# Design changes in a minibinder against NatA

The target is the N-terminal amino-acid N(alpha)-acetyltransferase NatA.

Target sequence: MNIRNAKPSDLLNLRDCNLDCLPENYLMKYYFYHGLSWPQLSYVAETDDGEIVGYVLAKMEEDPEDVPYGHVTSLAVKRPYRRLGIAQSLMNLASRAMVENFHARYVSLHVRKSNRAALTLYEKTLQFAVSDIEPKYYADGEDAYAMKRDLKSIWDKYGPPGVPFKETRIKAES

Starting binder sequence: NTKLSFEEWLEYYIDAYAVFQYLIDIYKGKIAAAGGKDKALKKTLKNLQKGQRKAMRKYKEAIANN

Folding the sequences together gives this model.
């Protein structure tokens, strides 16, 4: 099992499974928007035979009010390959890349209020905490949990030298 | 480790350009097979062409800023 930076041609590997089933506007729009804008932030899990069995799709939020932060748009692992730590590996690499490349202080995501398995994964394994409930976030009217993970532990290890984890407006006012 | 080298940046956008070209050629064929009148296929083709121009622009920016 190899976890590596995603490349645009990986869409063709997913496409070979899914081209007859791919929503042309939907997945292409997400994959290309994220890949062209933040090449460093998306990762794939592949078998020795080159089958893509999991991925994480991530971005930086544009125009943050306070500190840079990232957002995980999608995290998926094929059912036969779940419970092998692949989702954790994908998320950890994306989070590290957010710190190393973009100086992110936290990462955010949304999860369906009803998706207890994903909520458990994010809270118990991936160190996210619920920060808010966003009503009617999904098109079918379902609420989302907005979740955040503080990246201090990753910053201490991989953060840029000489840059404080929190820059405050107090320094700018002096 | 998660940072891309200059060569990796170039390879990324070359790969993106090639992927867009492959999909453009497929969608041109789909449009022709549909008699040239399918608006959803034409919209997808225009979005792919727009994405390919963005990939080329990113490639040129990487060369200019290395």

All structures here, and every gain, loss or neutral effect, are computed rather than measured.

## 1. A16K/L48P

After A16K/L48P, the binder shows a large predicted loss in affinity relative to the starting design, which remains the reference. Binder Ala16 rests against target Pro8, and binder Leu48 grazes target Met28 and Phe32. The variant cannot be placed reliably. Lysine may be too large for the alanine's space, and proline may disrupt helix 2.

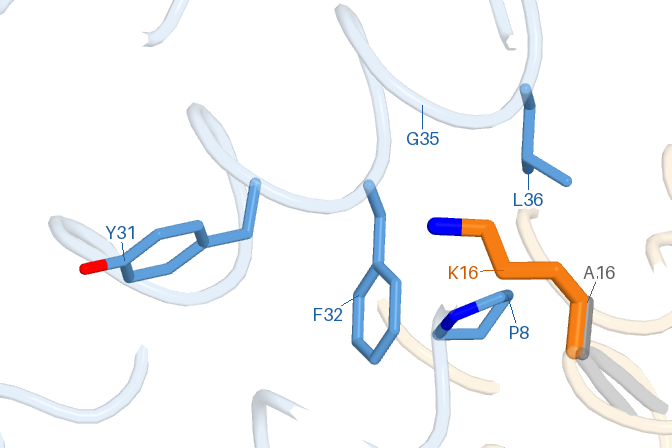
A16K laid onto the earlier pose near target Pro8, Phe32 and Leu36, with the old side chain gray, the new one orange and target residues blue. Throughout, dashed lines are the polar contacts of just the one model drawn; the text goes by what most predictions agree on, which may be fewer bonds.

## 2. T2Y/K3T

The binder receives T2Y/K3T, and the computed outcome for binding is a steep decline. In the binder's N-terminal loop, Thr2 lies against target Arg96 and Ala97 and hydrogen-bonds to Glu100 and Asn101, which binder Lys3 only brushes. No dependable binding mode emerges for the variant. Tyrosine plausibly cannot reproduce threonine's compact polar fit.

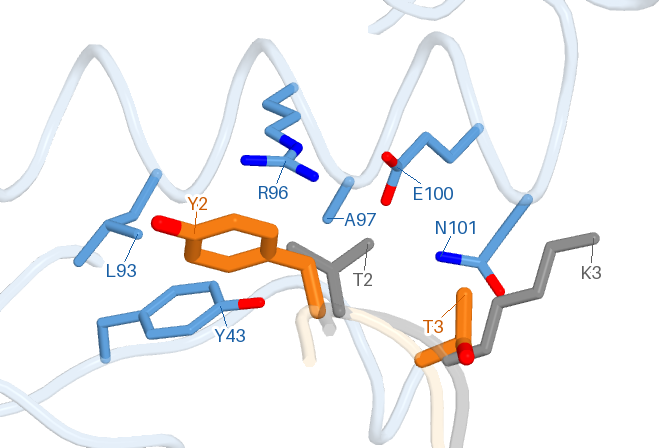
T2Y/K3T beside target Arg96, Ala97, Glu100 and Asn101.

## 3. D15E/F20L

With D15E/F20L in place, the binder is predicted to outperform the reference, and replaces it. On helix 1, Glu15 keeps aspartate's hydrogen bonds to the backbone and side chain of target Ser9. Binder Leu20 retains target Phe32 but gives up Leu36. Binder Leu23 shifts from target Met28 to Leu12, while binder Leu48 takes up Met28. The smaller leucine may let the helices settle differently, though neither change is tested alone.

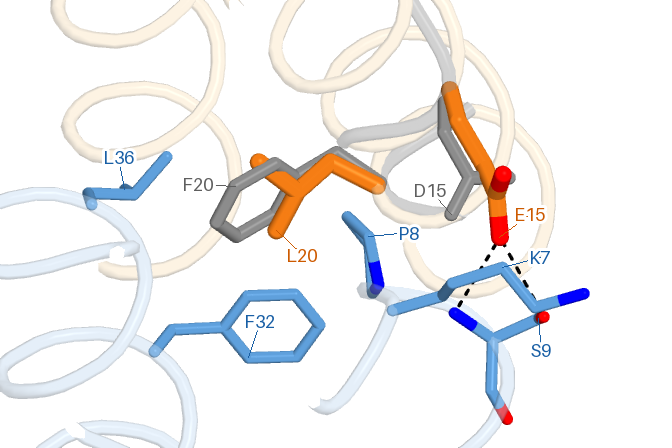
D15E/F20L with target Pro8, Ser9, Phe32 and Leu36.

## 4. T2S/Y12H/T44I

Modelled engagement of the target by the T2S/Y12H/T44I variant wanes sharply, and the reference stays. Binder Tyr12, on helix 1, covers target Lys7, Pro8, Gly35 and Pro39 and hydrogen-bonds to the Gly35 backbone. Histidine offers a smaller ring, and serine lacks the methyl group of binder Thr2. Binder Thr44 only skims target Glu24, so the other changes seem likelier causes, but the variant has no trustworthy placement to inspect.

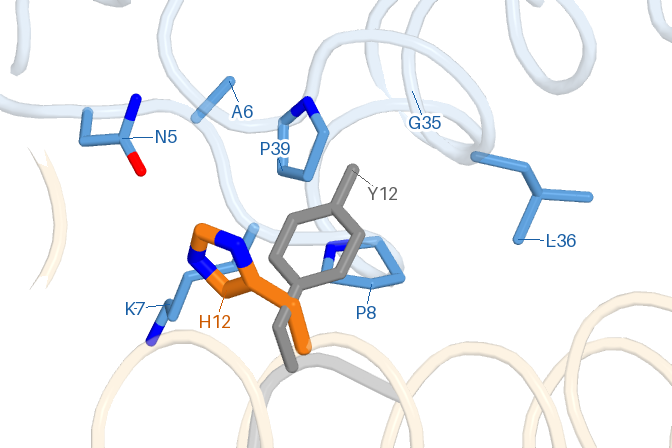
Y12H laid onto the earlier pose near target Lys7, Pro8, Gly35 and Pro39.

## 5. L4Y/E15I

After L4Y/E15I, expected affinity falls far below the reference. Leu4 in the binder's loop sits against target Pro39 and Gln40, while binder Glu15 hydrogen-bonds to target Ser9. Isoleucine's side chain cannot make those bonds, and tyrosine may crowd the loop. The variant's position on the target is too uncertain to check either idea.

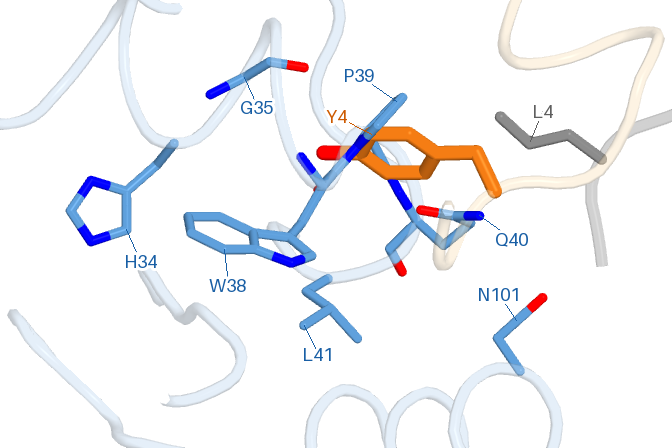
L4Y laid onto the earlier pose near target Trp38, Pro39 and Gln40.

## 6. W9H/G51Y

The binder receives W9H/G51Y, and the predicted outcome is an improvement, making this the reference. On helix 2, Gly51 hardly reaches the target, whereas Tyr51 spreads across target Lys29, Phe32, Tyr33 and Leu36. On helix 1, His9 keeps little of tryptophan's contact with target Pro39 and Gln40, and binder Tyr12 and Tyr13 lose their hydrogen bonds to the target backbone. Covering an aromatic patch with a ring probably outweighs those losses.

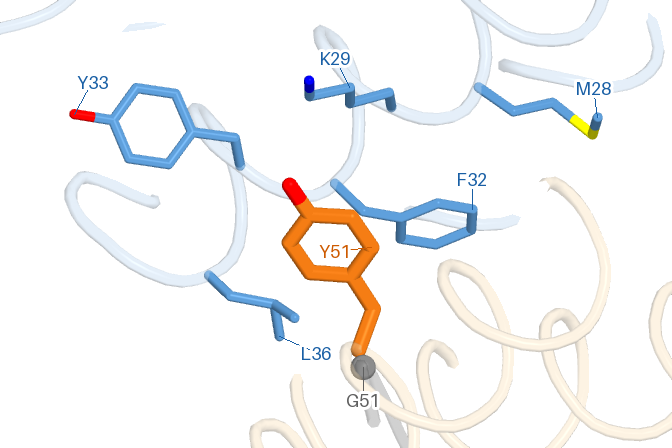
G51Y with target Lys29, Phe32, Tyr33 and Leu36.

## 7. V19F/L20I/K54M

With V19F/L20I/K54M in place, the binder roughly matches the reference in predicted binding, and the changes are not kept. Binder Phe19 extends valine's contact with target Pro8 and Ser9 to Leu11, Leu12 and Phe32. Binder Ile20 still meets target Phe32. However, binder Met54 loses lysine's hydrogen bond to target Ser37, and binder Glu15 loses its bonds to target Ser9. Added packing and lost polar contacts may cancel.

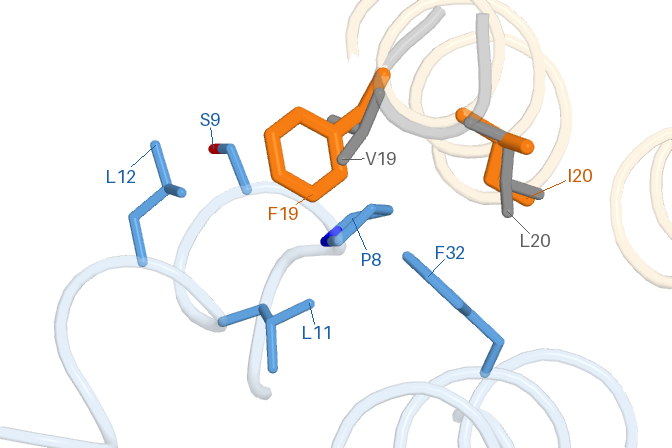
V19F/L20I with target Pro8, Ser9, Leu11, Leu12 and Phe32.

## 8. N1T/L4G/A55S

Computed engagement by the N1T/L4G/A55S variant wanes relative to the reference. Binder residue 1 remains marginal, and Ser55 touches target Leu36 as alanine does. Binder Gly4 loses leucine's hold on target Pro39 and Gln40, and binder Tyr12 also leaves Pro39. The missing leucine side chain and a more flexible loop are the likeliest explanation.

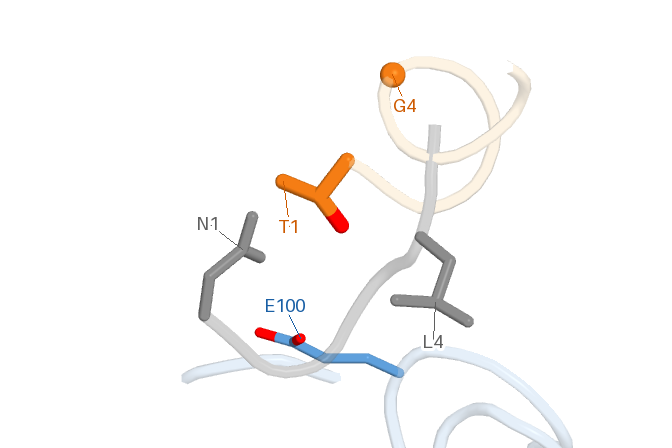
L4G/N1T near target Glu100, with the old binder laid onto the new pose.

## 9. L20V/L23E/Y27F

After L20V/L23E/Y27F, all on helix 1, the binder shows a predicted loss in affinity relative to the reference. Binder Val20 keeps target Phe32, and binder Phe27 keeps target Met28 while adding Glu24. Binder Glu23 exchanges leucine's contacts with target Met28 and Phe32 for Leu12 and a salt bridge to Arg15. That bridge may not repay the cost of putting a charge on a hydrophobic surface.

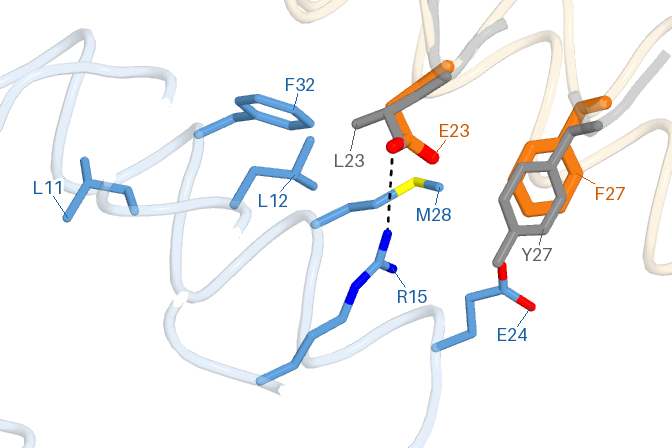
L23E/Y27F with target Leu12, Arg15, Glu24, Met28 and Phe32.

## 10. Y12F/Y51H

The binder receives Y12F/Y51H, and modelled binding is essentially unchanged, so the reference stays. Binder Phe12 still covers target Pro8, Gly35 and Pro39, trading Lys7 for Leu36. Binder His51 keeps target Phe32 and Tyr33 but releases Lys29 and Leu36. At both positions, the ring appears to matter more than the tyrosine hydroxyl.

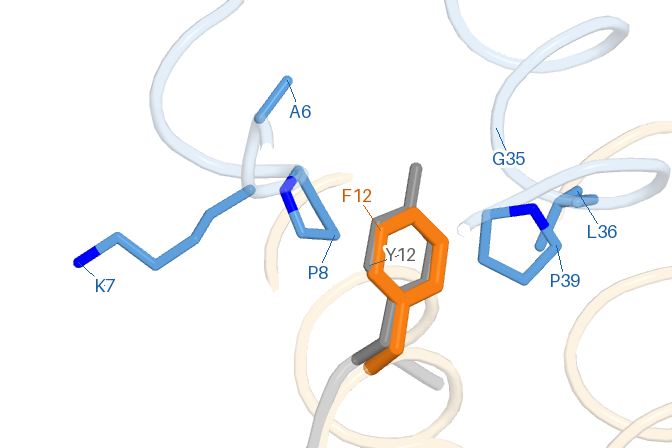
Y12F with target Pro8, Gly35, Leu36 and Pro39.

## 11. E15D/L20N/Y51G

With E15D/L20N/Y51G in place, the binder is predicted to underperform the reference by a wide margin. Binder Asp15 preserves the hydrogen bonds to target Ser9. Binder Asn20 sets a polar amide against target Phe32, and binder Gly51 abandons the aromatic patch, only brushing target Leu36. Binder Leu23 also leaves Phe32. Poorer hydrophobic cover around this target residue probably explains much of the drop.

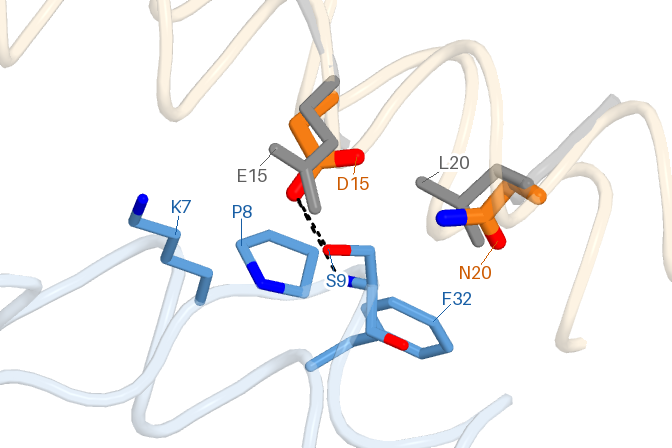
E15D/L20N with target Lys7, Pro8, Ser9 and Phe32.

## 12. L4R/E15Y/L20K

Predicted engagement by the L4R/E15Y/L20K variant falls far short of the reference. The binder sits differently, with neither Arg4 nor Lys20 in lasting contact with the target. Binder Tyr15 meets target Phe32 in place of glutamate's contacts with Pro8 and Ser9. Replacing packed leucines with charged residues while removing the carboxylate probably undermines the original arrangement.

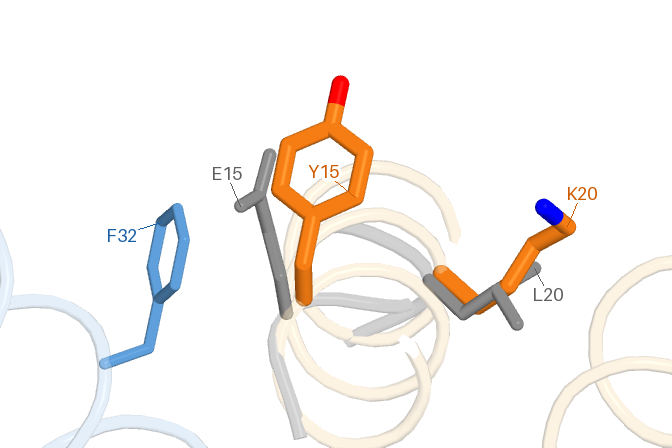
E15Y/L20K near target Phe32, with the old binder laid onto the new pose.

## 13. N1H/Y12R/E15A

After N1H/Y12R/E15A, the binder shows a large computed loss in affinity relative to the reference. Binder His1 grazes target Tyr43, as asparagine does. Binder Arg12 hydrogen-bonds to target Asn5 and the Ala6 backbone but leaves Pro8, Gly35 and Pro39. Binder Ala15 keeps target Pro8 without the bonds to Ser9. Arginine's new polar contacts apparently cannot replace the ring and the carboxylate together.

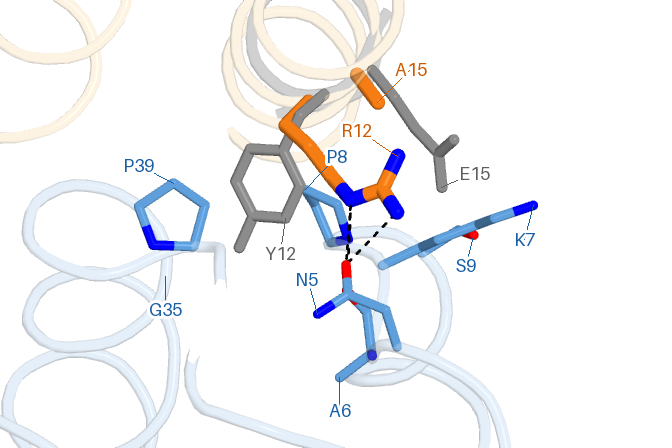
Y12R/E15A with target Asn5, Ala6, Pro8, Ser9 and Pro39.

## 14. T2W/Y12H

The binder receives T2W/Y12H, and the expected outcome is a steep decline from the reference. Binder Trp2 reaches target Leu93 but loses threonine's contact with Ala97 and hydrogen bond to Glu100. Binder His12 keeps target Pro8 and Pro39 and bonds to the Gly35 backbone, but no longer packs against Lys7 or Gly35. Much of the interface survives, so contacts only partly explain a drop this large.

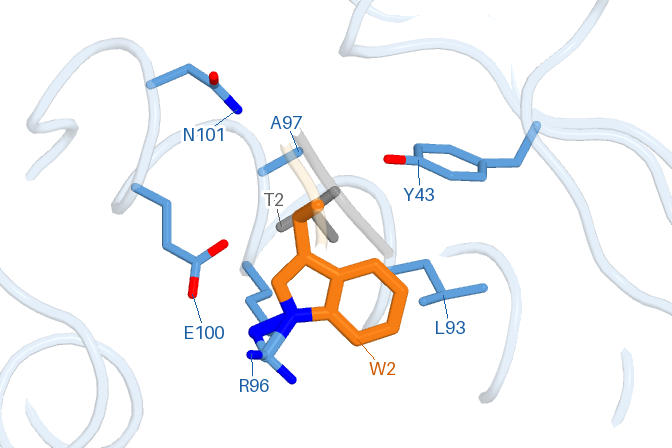
T2W with target Leu93, Arg96, Ala97, Glu100 and Asn101.

## 15. L20Y/K58W

With L20Y/K58W in place, the binder greatly underperforms the reference in predicted binding. Binder Tyr20 replaces leucine's packing against target Phe32 with a hydrogen bond to its backbone and contact with Leu36. On helix 2, Trp58 meets target Ser37, whereas lysine only skims Leu36. Binder Tyr12 loses target Lys7 and Gly35. The bulky rings may shift the binder, though gains elsewhere leave the cause unclear.

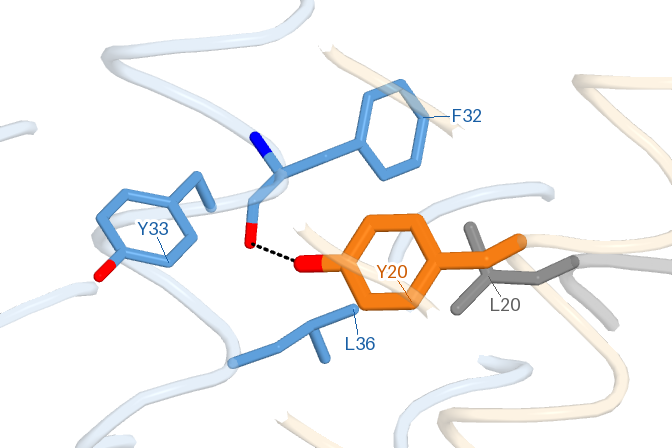
L20Y with target Phe32, Tyr33 and Leu36.

## 16. N1S/I26E/N47R

Modelled engagement by the N1S/I26E/N47R variant intensifies, and it becomes the reference. Binder Ile26 and Asn47 have no lasting target contacts. In their place, Glu26 on helix 1 forms a salt bridge with target Arg15, despite the like charge of target Glu24 nearby, and Arg47 on helix 2 lies against target Lys29. Binder Ser1 remains peripheral. The bridge plausibly helps because it comes from a position with no target packing to sacrifice.

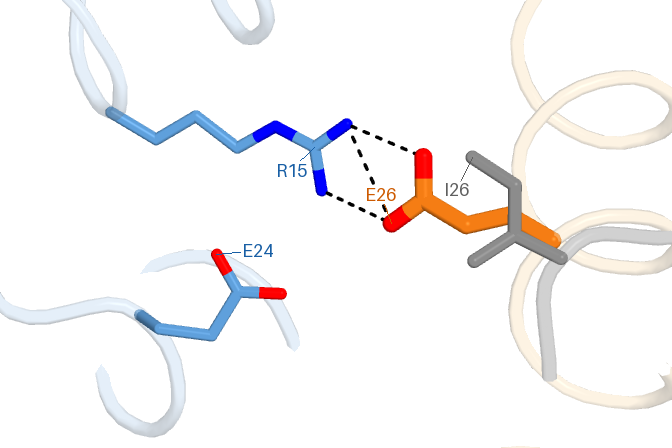
I26E with target Arg15 and Glu24.

## 17. I14A/R47D/A62V

After I14A/R47D/A62V, predicted affinity is about level with the reference, which stays. Binder positions 14 and 62 make no sustained target contact before or after, and Asp47 loses arginine's contact with target Lys29. That contact therefore looks dispensable, which points to binder Glu26 as the likelier source of the previous gain.

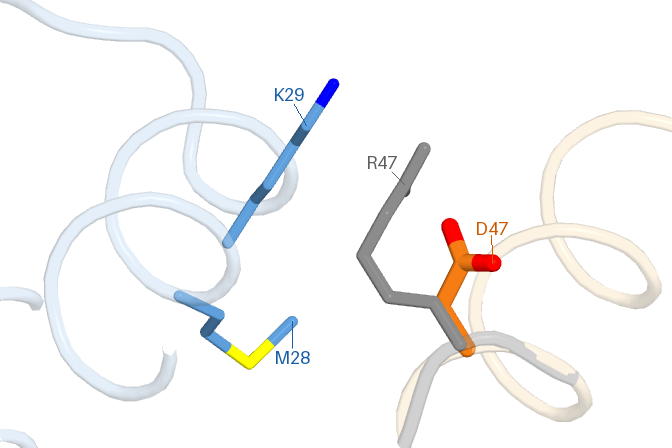
R47D with target Met28 and Lys29.

## The best design

Design 16 is the best overall and is predicted to bind far better than the start. It carries N1S/W9H/D15E/F20L/I26E/N47R/G51Y, and its interface is modelled with confidence.

Final binder sequence: STKLSFEEHLEYYIEAYAVLQYLIDEYKGKIAAAGGKDKALKKTLKRLQKYQRKAMRKYKEAIANN

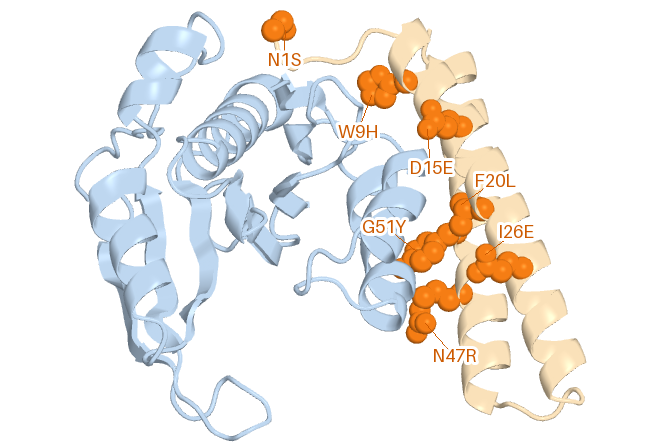
The whole final complex, with the target pale blue, the binder pale orange and side chains that differ from the start as orange spheres.

## What this target wants from a binder

Every design combines changes, so preferences at single positions are inferences. The predictions favor hydrophobic cover over target Met28, Phe32, Tyr33 and Leu36. On the binder, that means a ring at 51 (tyrosine, with histidine tolerated), leucine or isoleucine at 20, and leucine at 23. Valine, asparagine, lysine and tyrosine at 20 all occur in designs predicted to bind less well.

Around target Pro8 and Pro39, the predictions favor a binder with tyrosine or phenylalanine at 12, leucine at 4 and a small residue at 16. They also favor specific polar pairings: binder Thr2 with target Glu100 and Asn101, a binder carboxylate at 15 with target Ser9, and binder Glu26 with target Arg15.

They disfavor large rings at binder position 2, charges at the packed positions 4, 12, 16, 20 and 23, glycine at 4 or 51, and probably proline within helix 2. Overall, they favor adding contacts from underused positions while keeping the existing anchors.